Mutating a nanobody against YlxQ

The target is the putative ribosomal protein YlxQ from Lactobacillaceae.

Target sequence: MINKDNQILNLVGLAMRAGKLVLGTEPTLSAIRGQKVFLVFFPSDGGKSQAKKFADKSNFYNIKLVQDYTKKQLTDAIGVNRGVFAIADQGFSRKIKQLISEKERN

Starting nanobody, numbered sequentially along the chain: DVQLVESGGGLVQAGGSLRLSCAASGFEQAWHTIYWGRQAPGKGREWVSGISNDVVYKAYASSVKGRFTISRDNAKNTLYLQMNNLKPEDTALYYCARIYAFQPSMHDDYWGQGTQVTVSS

This is the structural model for those sequences.
Amino acid sequence: MINKDNQILNLVGLAMRAGKLVLGTEPTLSAIRGQKVFLVFFPSDGGKSQAKKFADKSNFYNIKLVQDYTKKQLTDAIGVNRGVFAIADQGFSRKIKQLISEKERN
Amino acid sequence: DVQLVESGGGLVQAGGSLRLSCAASGFEQAWHTIYWGRQAPGKGREWVSGISNDVVYKAYASSVKGRFTISRDNAKNTLYLQMNNLKPEDTALYYCARIYAFQPSMHDDYWGQGTQVTVSS
């Protein structure tokens, strides 16, 4: 049995292979404003100014922001050197959110 | 010594069915994300279907949803793709792949050699 973080990151990697991620700082901000994404990842070791920008935008558009993972964890999961991205698919997003909720209850 | 070996391809008439298998060795598939892809002649690779590590969530490309079913048997370390109501546009080399999680490079997925599926009209 693998832990919840590994399950979450594995599904993020699958979403990447399925072509369901928006990658990079500016494309992700644009997708948040357009409400084309359902779950946003920003690295826990990212810059404070950008972290605040993503927190403010995600909150304004009522999109969940995940900051639990380092840039290394995120880039390893998706296989590209991009630590900021969002998921543009309800199915992947819903399952990943379910796993995050289960992790937070335990 | 990671290997992914696909089987179950062949020639089938439109409307027919095939079941593909992907036998994994050198790793436990329960610990990794594995998916099916395909490559039609003269086209790039296309993602087909994936399954979560806990086998609860299954995802499909829109072109195959409702016709293909992904499953896996962790005891046999094998991934399956049941393909029903096959169409000529499903003709492709079908392969399974494992996501390589040790380095941030999308080109480092482990790939099988593939199994050919040919659907005649």

All structures and binding effects here are model predictions, so experiments might show something different.

1. Binder Y57, in CDR2, rests against target G91, F92 and K95 and hydrogen-bonds to the F92 backbone. Consider Y57V, which is predicted to worsen binding relative to the starting design, our first incumbent. Valine still touches F92 and K95 but loses G91 and the hydrogen bond, probably because it is too short. Binder Y35 and S52 also lose contact with target L14 and L11, respectively.

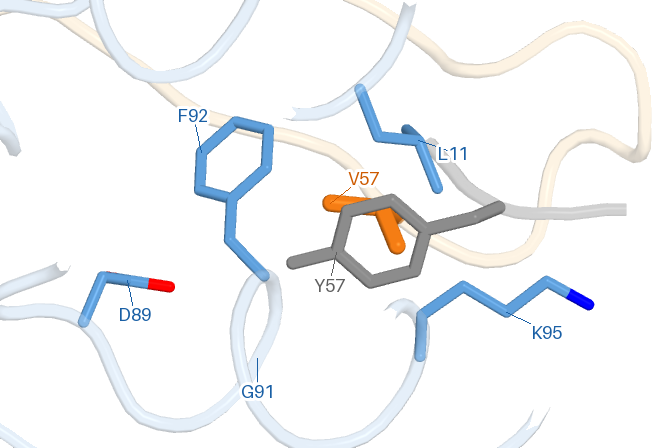
Y57V near target L11, G91, F92 and K95, with the old side chain gray, the new one orange and target residues blue. Here and below, any dashes link polar atoms that lie close in one sampled model; the description keeps to bonds found in a majority of the models.

2. The mutation Y35V replaces a CDR1 tyrosine that lies against target L14 and R17. Predicted affinity: greatly worsened. No reliable pose emerges, so we can only infer that valine is too small to stand in for the ring.

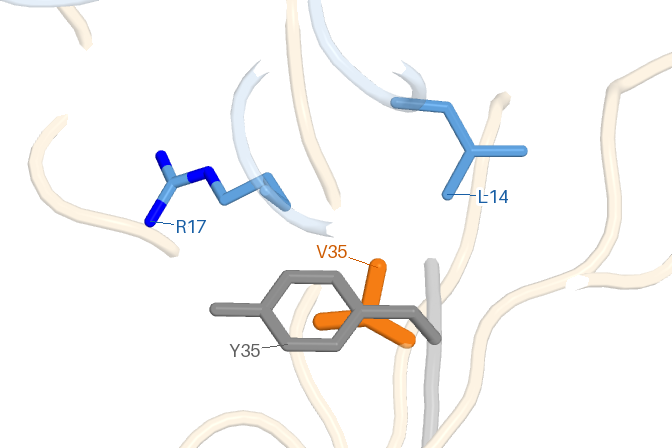
Y35V beside target L14 and R17.

3. Y35L puts leucine at the same contact with target L14 and R17. With it in place, the binder is predicted to underperform the incumbent. Leucine keeps R17 but misses L14, and binder S52 loses target L11. Together with valine, this suggests that spanning both target residues takes a side chain as large as tyrosine.

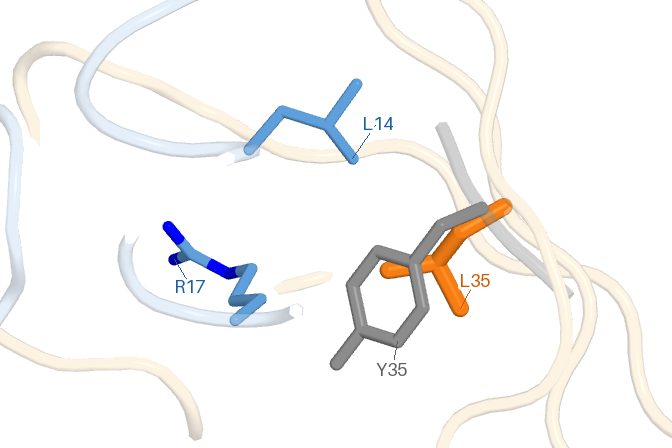
Y35L beside target L14 and R17.

4. Binder T33, in CDR1, touches target L14. Consider T33Y, which is expected to weaken binding. The pose is too uncertain to assign contacts, but a bulky ring may not fit where threonine sits.

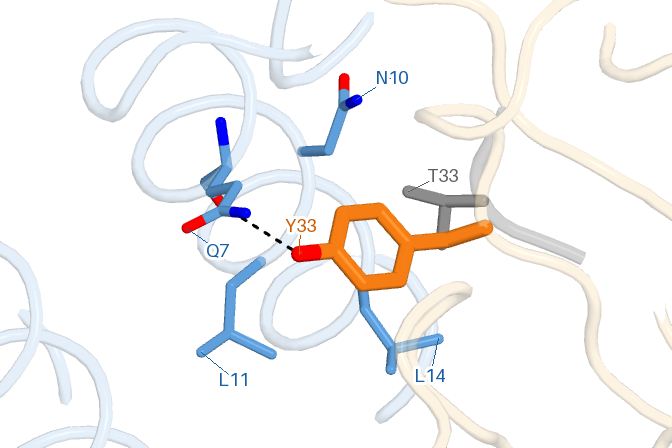
T33Y near target Q7, N10, L11 and L14.

5. S105L changes a CDR3 serine that has no stable contact with the target. Predicted affinity: maintained, so the incumbent stays. Leucine reaches target T75, a contact that seems to add little.

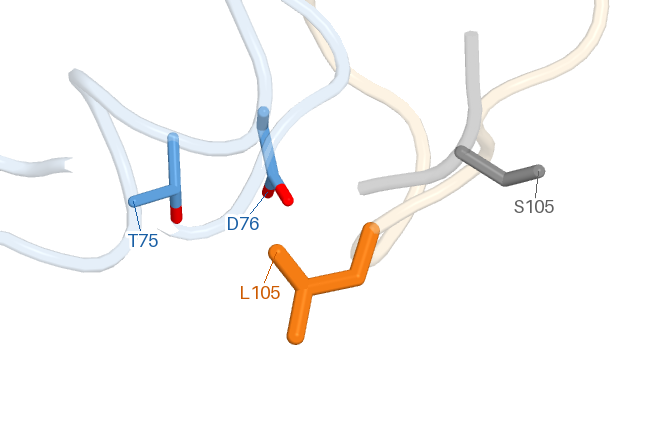
S105L near target T75 and D76, with the old binder overlaid on the new pose.

6. S105M gives that unengaged binder position a longer, flexible side chain. With it in place, the binder is modelled as matching the incumbent. Methionine finds no lasting partner either, and binder Y35 loses target L14 at no evident cost.

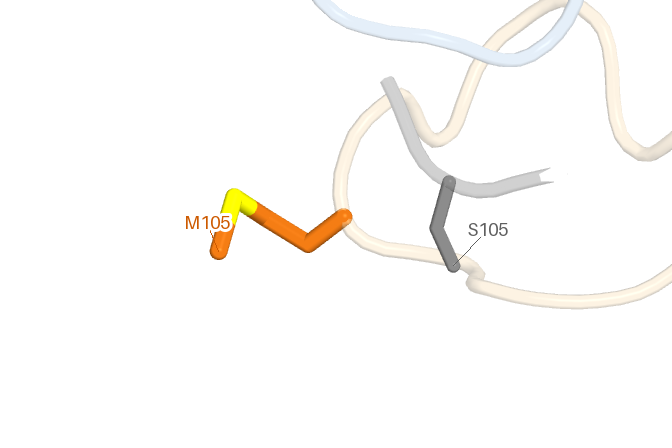
S105M with the old binder overlaid on the new pose and no target residue close enough to draw.

7. Binder Y57 still contacts target G91, F92 and K95, with its hydrogen bond to F92. Consider Y57I, which is computed to worsen binding. Like valine, isoleucine keeps only F92 and K95, and the same neighboring contacts with target L11 and L14 disappear. A branched aliphatic side chain seems a poor substitute for a flat ring here.

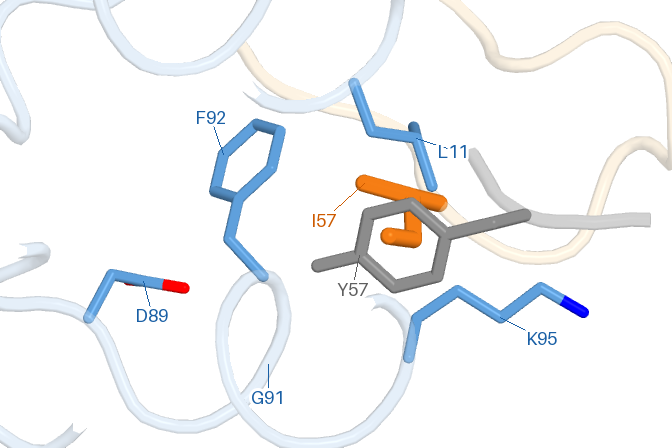
Y57I near target L11, G91, F92 and K95.

8. S105T adds a methyl group to the CDR3 serine that lacks a target partner. Predicted affinity: about the same. Threonine forms no stable contact either, and binder S52 loses target L11 without an apparent penalty.

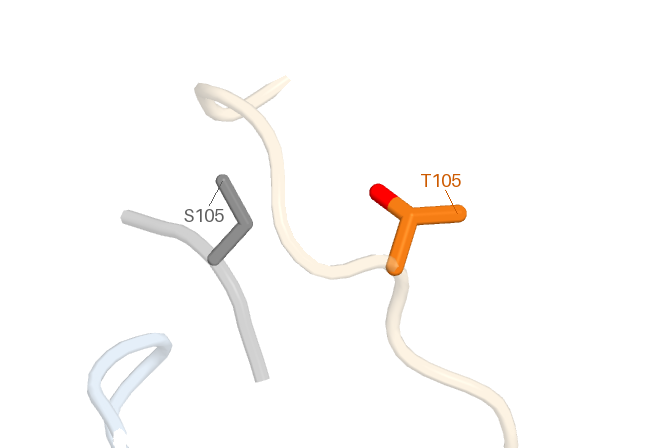
S105T with the old binder overlaid on the new pose and no target residue near enough to show.

9. Y57F removes the hydroxyl from the CDR2 tyrosine that meets target G91, F92 and K95. With it in place, the binder is predicted to outbind the incumbent by a wide margin, and this design takes over. Phenylalanine gives up the hydrogen bond to F92, keeps all three packing contacts and adds target L11. Given the valine and isoleucine results, this largely nonpolar patch probably favors a ring, especially one with no polar group to bury.

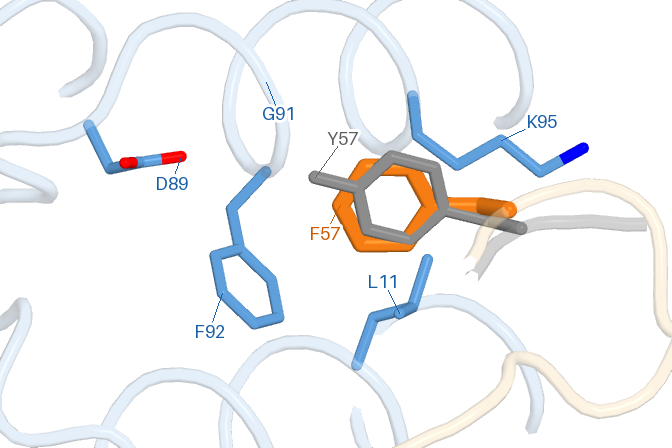
Y57F near target L11, G91, F92 and K95.

10. In the new incumbent, binder T33 still leans on target L14. Consider T33F, which is predicted to worsen binding sharply. The ring meets target N10 and L11 instead of L14, and binder N53 loses a hydrogen bond to N10. Both aromatic replacements fare poorly, which suggests that space here is limited.

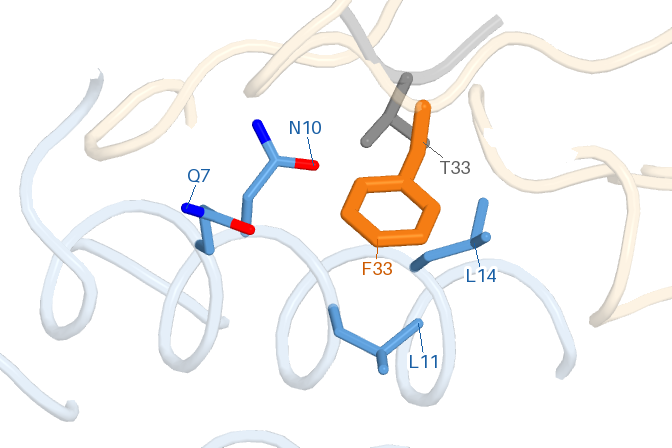
T33F near target Q7, N10, L11 and L14, with the old binder overlaid on the new pose.

11. A101R replaces a CDR3 alanine that only grazes target D76 and A77. Predicted affinity: improved, so the incumbent now carries both Y57F and A101R. Arginine hydrogen-bonds to target N6 and N10 and lies against L9 and A77, while binder T33 gains a hydrogen bond to the N10 backbone. The likely advantage is a long side chain that offers both a nonpolar stem for packing and a tip that donates hydrogen bonds.

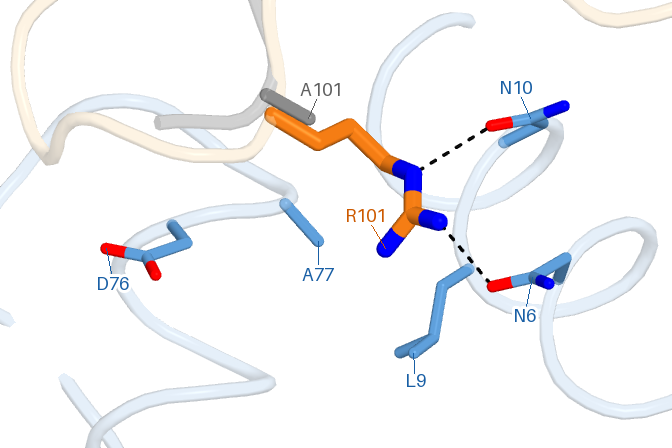
A101R among target N6, L9, N10, D76 and A77.

12. Y100W enlarges a CDR3 ring that just brushes target D76. With it in place, the binder is expected to match the incumbent, and the mutation is not kept. Tryptophan makes no consistent contact, so its extra surface probably goes unused. Binder D54 newly touches target M1, with no clear benefit.

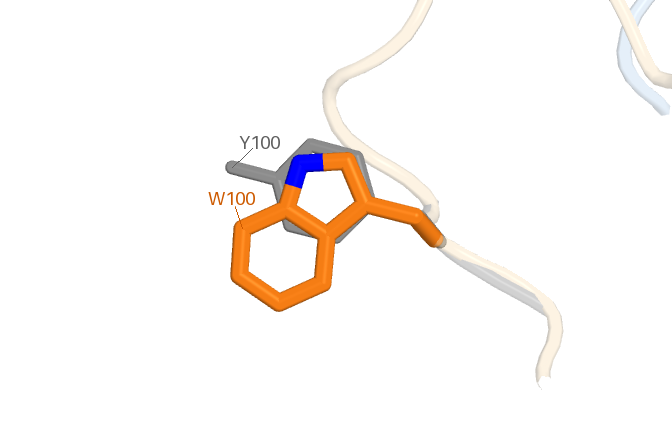
Y100W, with no target residue close enough to draw.

13. Binder I99, in CDR3, sits against target G13 and R17. Consider I99F, which is predicted to leave binding about the same and is not carried forward. The ring keeps both contacts and adds target L14, and the backbone of binder Q29 hydrogen-bonds to target N10. However, N10 loses its hydrogen bond with binder T33 and its packing with binder N53, so gains and losses may cancel.

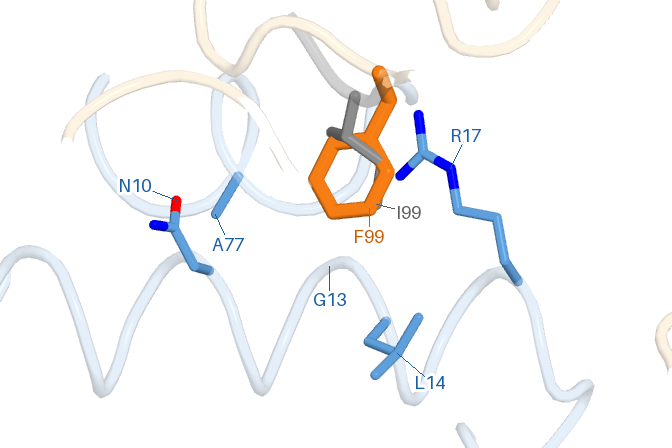
I99F near target N10, G13, L14 and R17.

14. S52I enlarges a CDR2 serine that touches target L11. Computed affinity: worsened. Isoleucine reaches target N10, L11 and L14, but binder T33 and N53 lose their hydrogen bonds to N10, and N53 also leaves target I2. The added bulk probably costs its neighbors more than it gains.

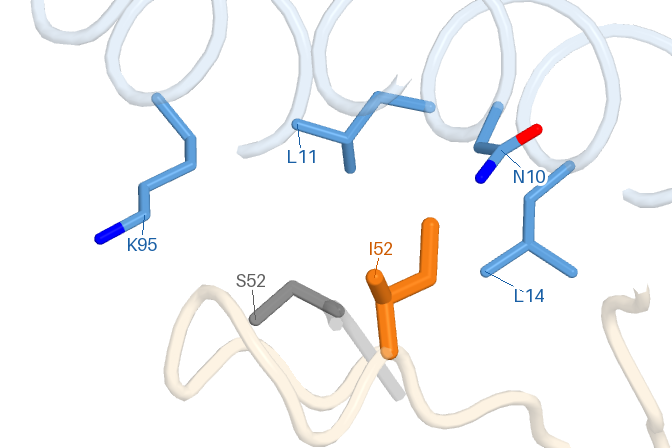
S52I near target N10, L11, L14 and K95.

15. R101Y replaces the CDR3 arginine that bonds to target N6 and N10 and rests on L9 and A77. With it in place, the binder is predicted to fall short of the incumbent. Tyrosine keeps N10 and A77 and adds target D76, but misses N6 and L9. Alanine also lacks those two contacts, so they may underlie arginine's advantage.

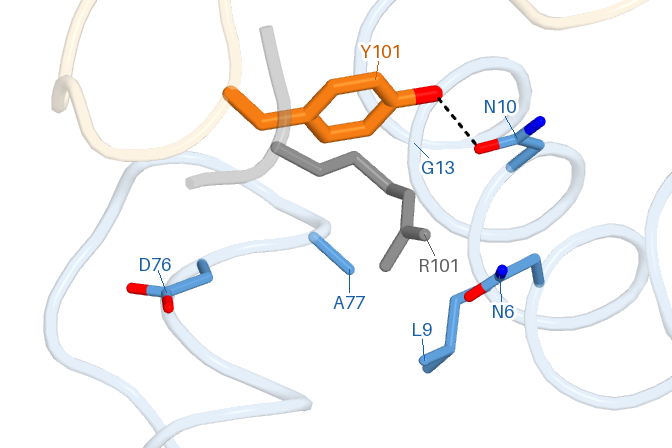
R101Y among target N6, L9, N10, D76 and A77.

16. Binder F102, in CDR3, makes only glancing contact with target D76. Consider F102D, which is expected to leave binding essentially unchanged. Aspartate has no stable target partner. Tolerance of so drastic a chemical change suggests that this position contributes little.

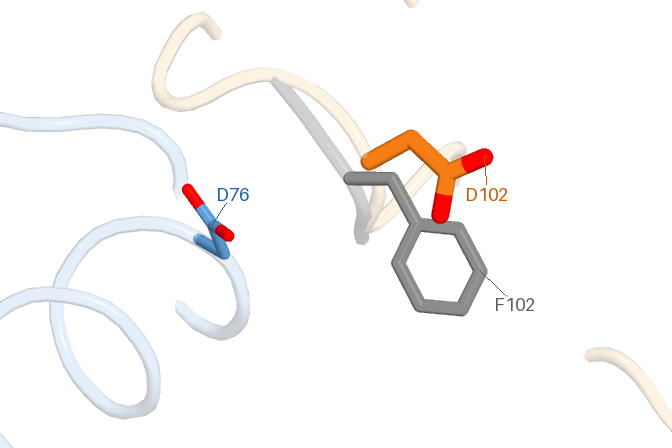
F102D near target D76.

17. S105T returns in the current incumbent, where the binder's serine lightly touches target G79. Predicted affinity: maintained, and the incumbent stays. The threonine backbone hydrogen-bonds to the G79 backbone, but the contacts do not explain why this brings no gain.

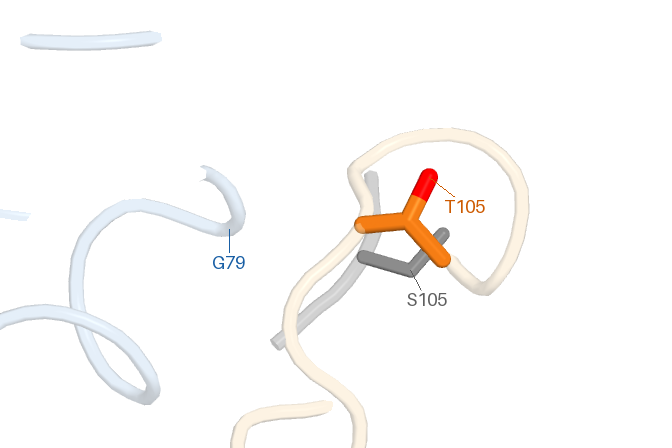
S105T near target G79.

18. I99K introduces a positive charge where the binder's isoleucine meets target G13 and R17. With it in place, the binder is predicted to fall far below the incumbent. Lysine keeps both contacts but sits close to the positive R17, making repulsion a likely cause. Binder N53 also loses its packing against target N10, and binder R101 loses its N10 hydrogen bond and its contact with target A77.

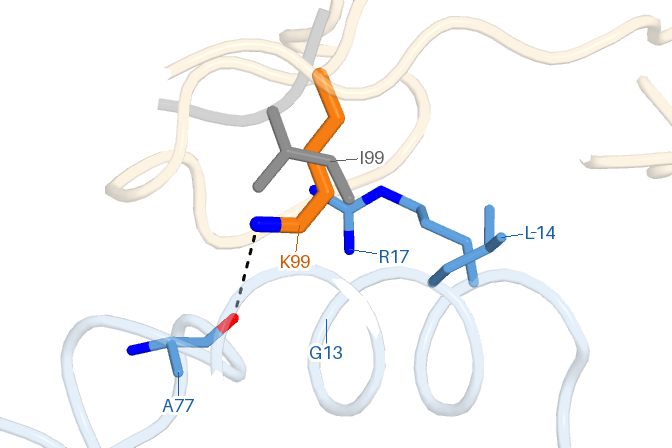
I99K near target G13, L14, R17 and A77.

The best design overall carries Y57F and A101R. It is predicted to bind far better than the starting nanobody, and its interface is modelled with confidence.

Final sequence: DVQLVESGGGLVQAGGSLRLSCAASGFEQAWHTIYWGRQAPGKGREWVSGISNDVVFKAYASSVKGRFTISRDNAKNTLYLQMNNLKPEDTALYYCARIYRFQPSMHDDYWGQGTQVTVSS

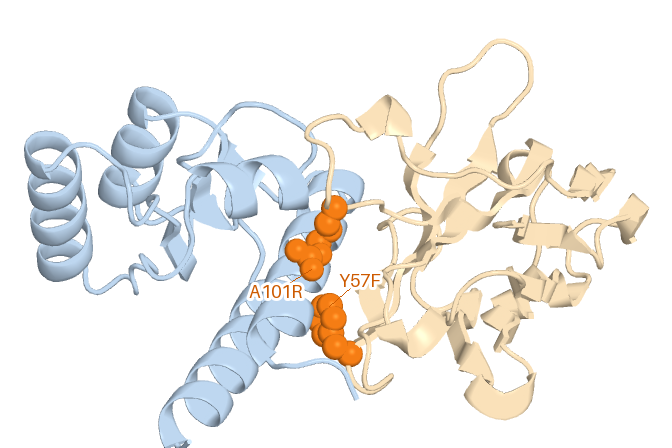
The whole final complex, with the target pale blue, the binder pale orange and the mutated side chains F57 and R101 as orange spheres.

Against YlxQ, the predictions favor phenylalanine at binder position 57, covering target L11, G91, F92 and K95, and arginine at 101, bonding to target N6 and N10 while packing against L9 and A77. They also favor tyrosine at 35 across target L14 and R17, small residues at 33 and 52, and a hydrophobic isoleucine or phenylalanine at 99. Binder D54 and D109 form salt bridges with target K95 and R17, respectively, and binder W31, W47, N53, A59 and M106 add further contacts, although no mutation tests these positions.

The changes that the predictions disfavor are aliphatic replacements for the binder's rings at 35 and 57, extra bulk at 33 or 52, tyrosine in place of arginine at 101, and positive charge at 99 beside target R17. The mutations tried at binder positions 100, 102 and 105 make little difference to predicted binding.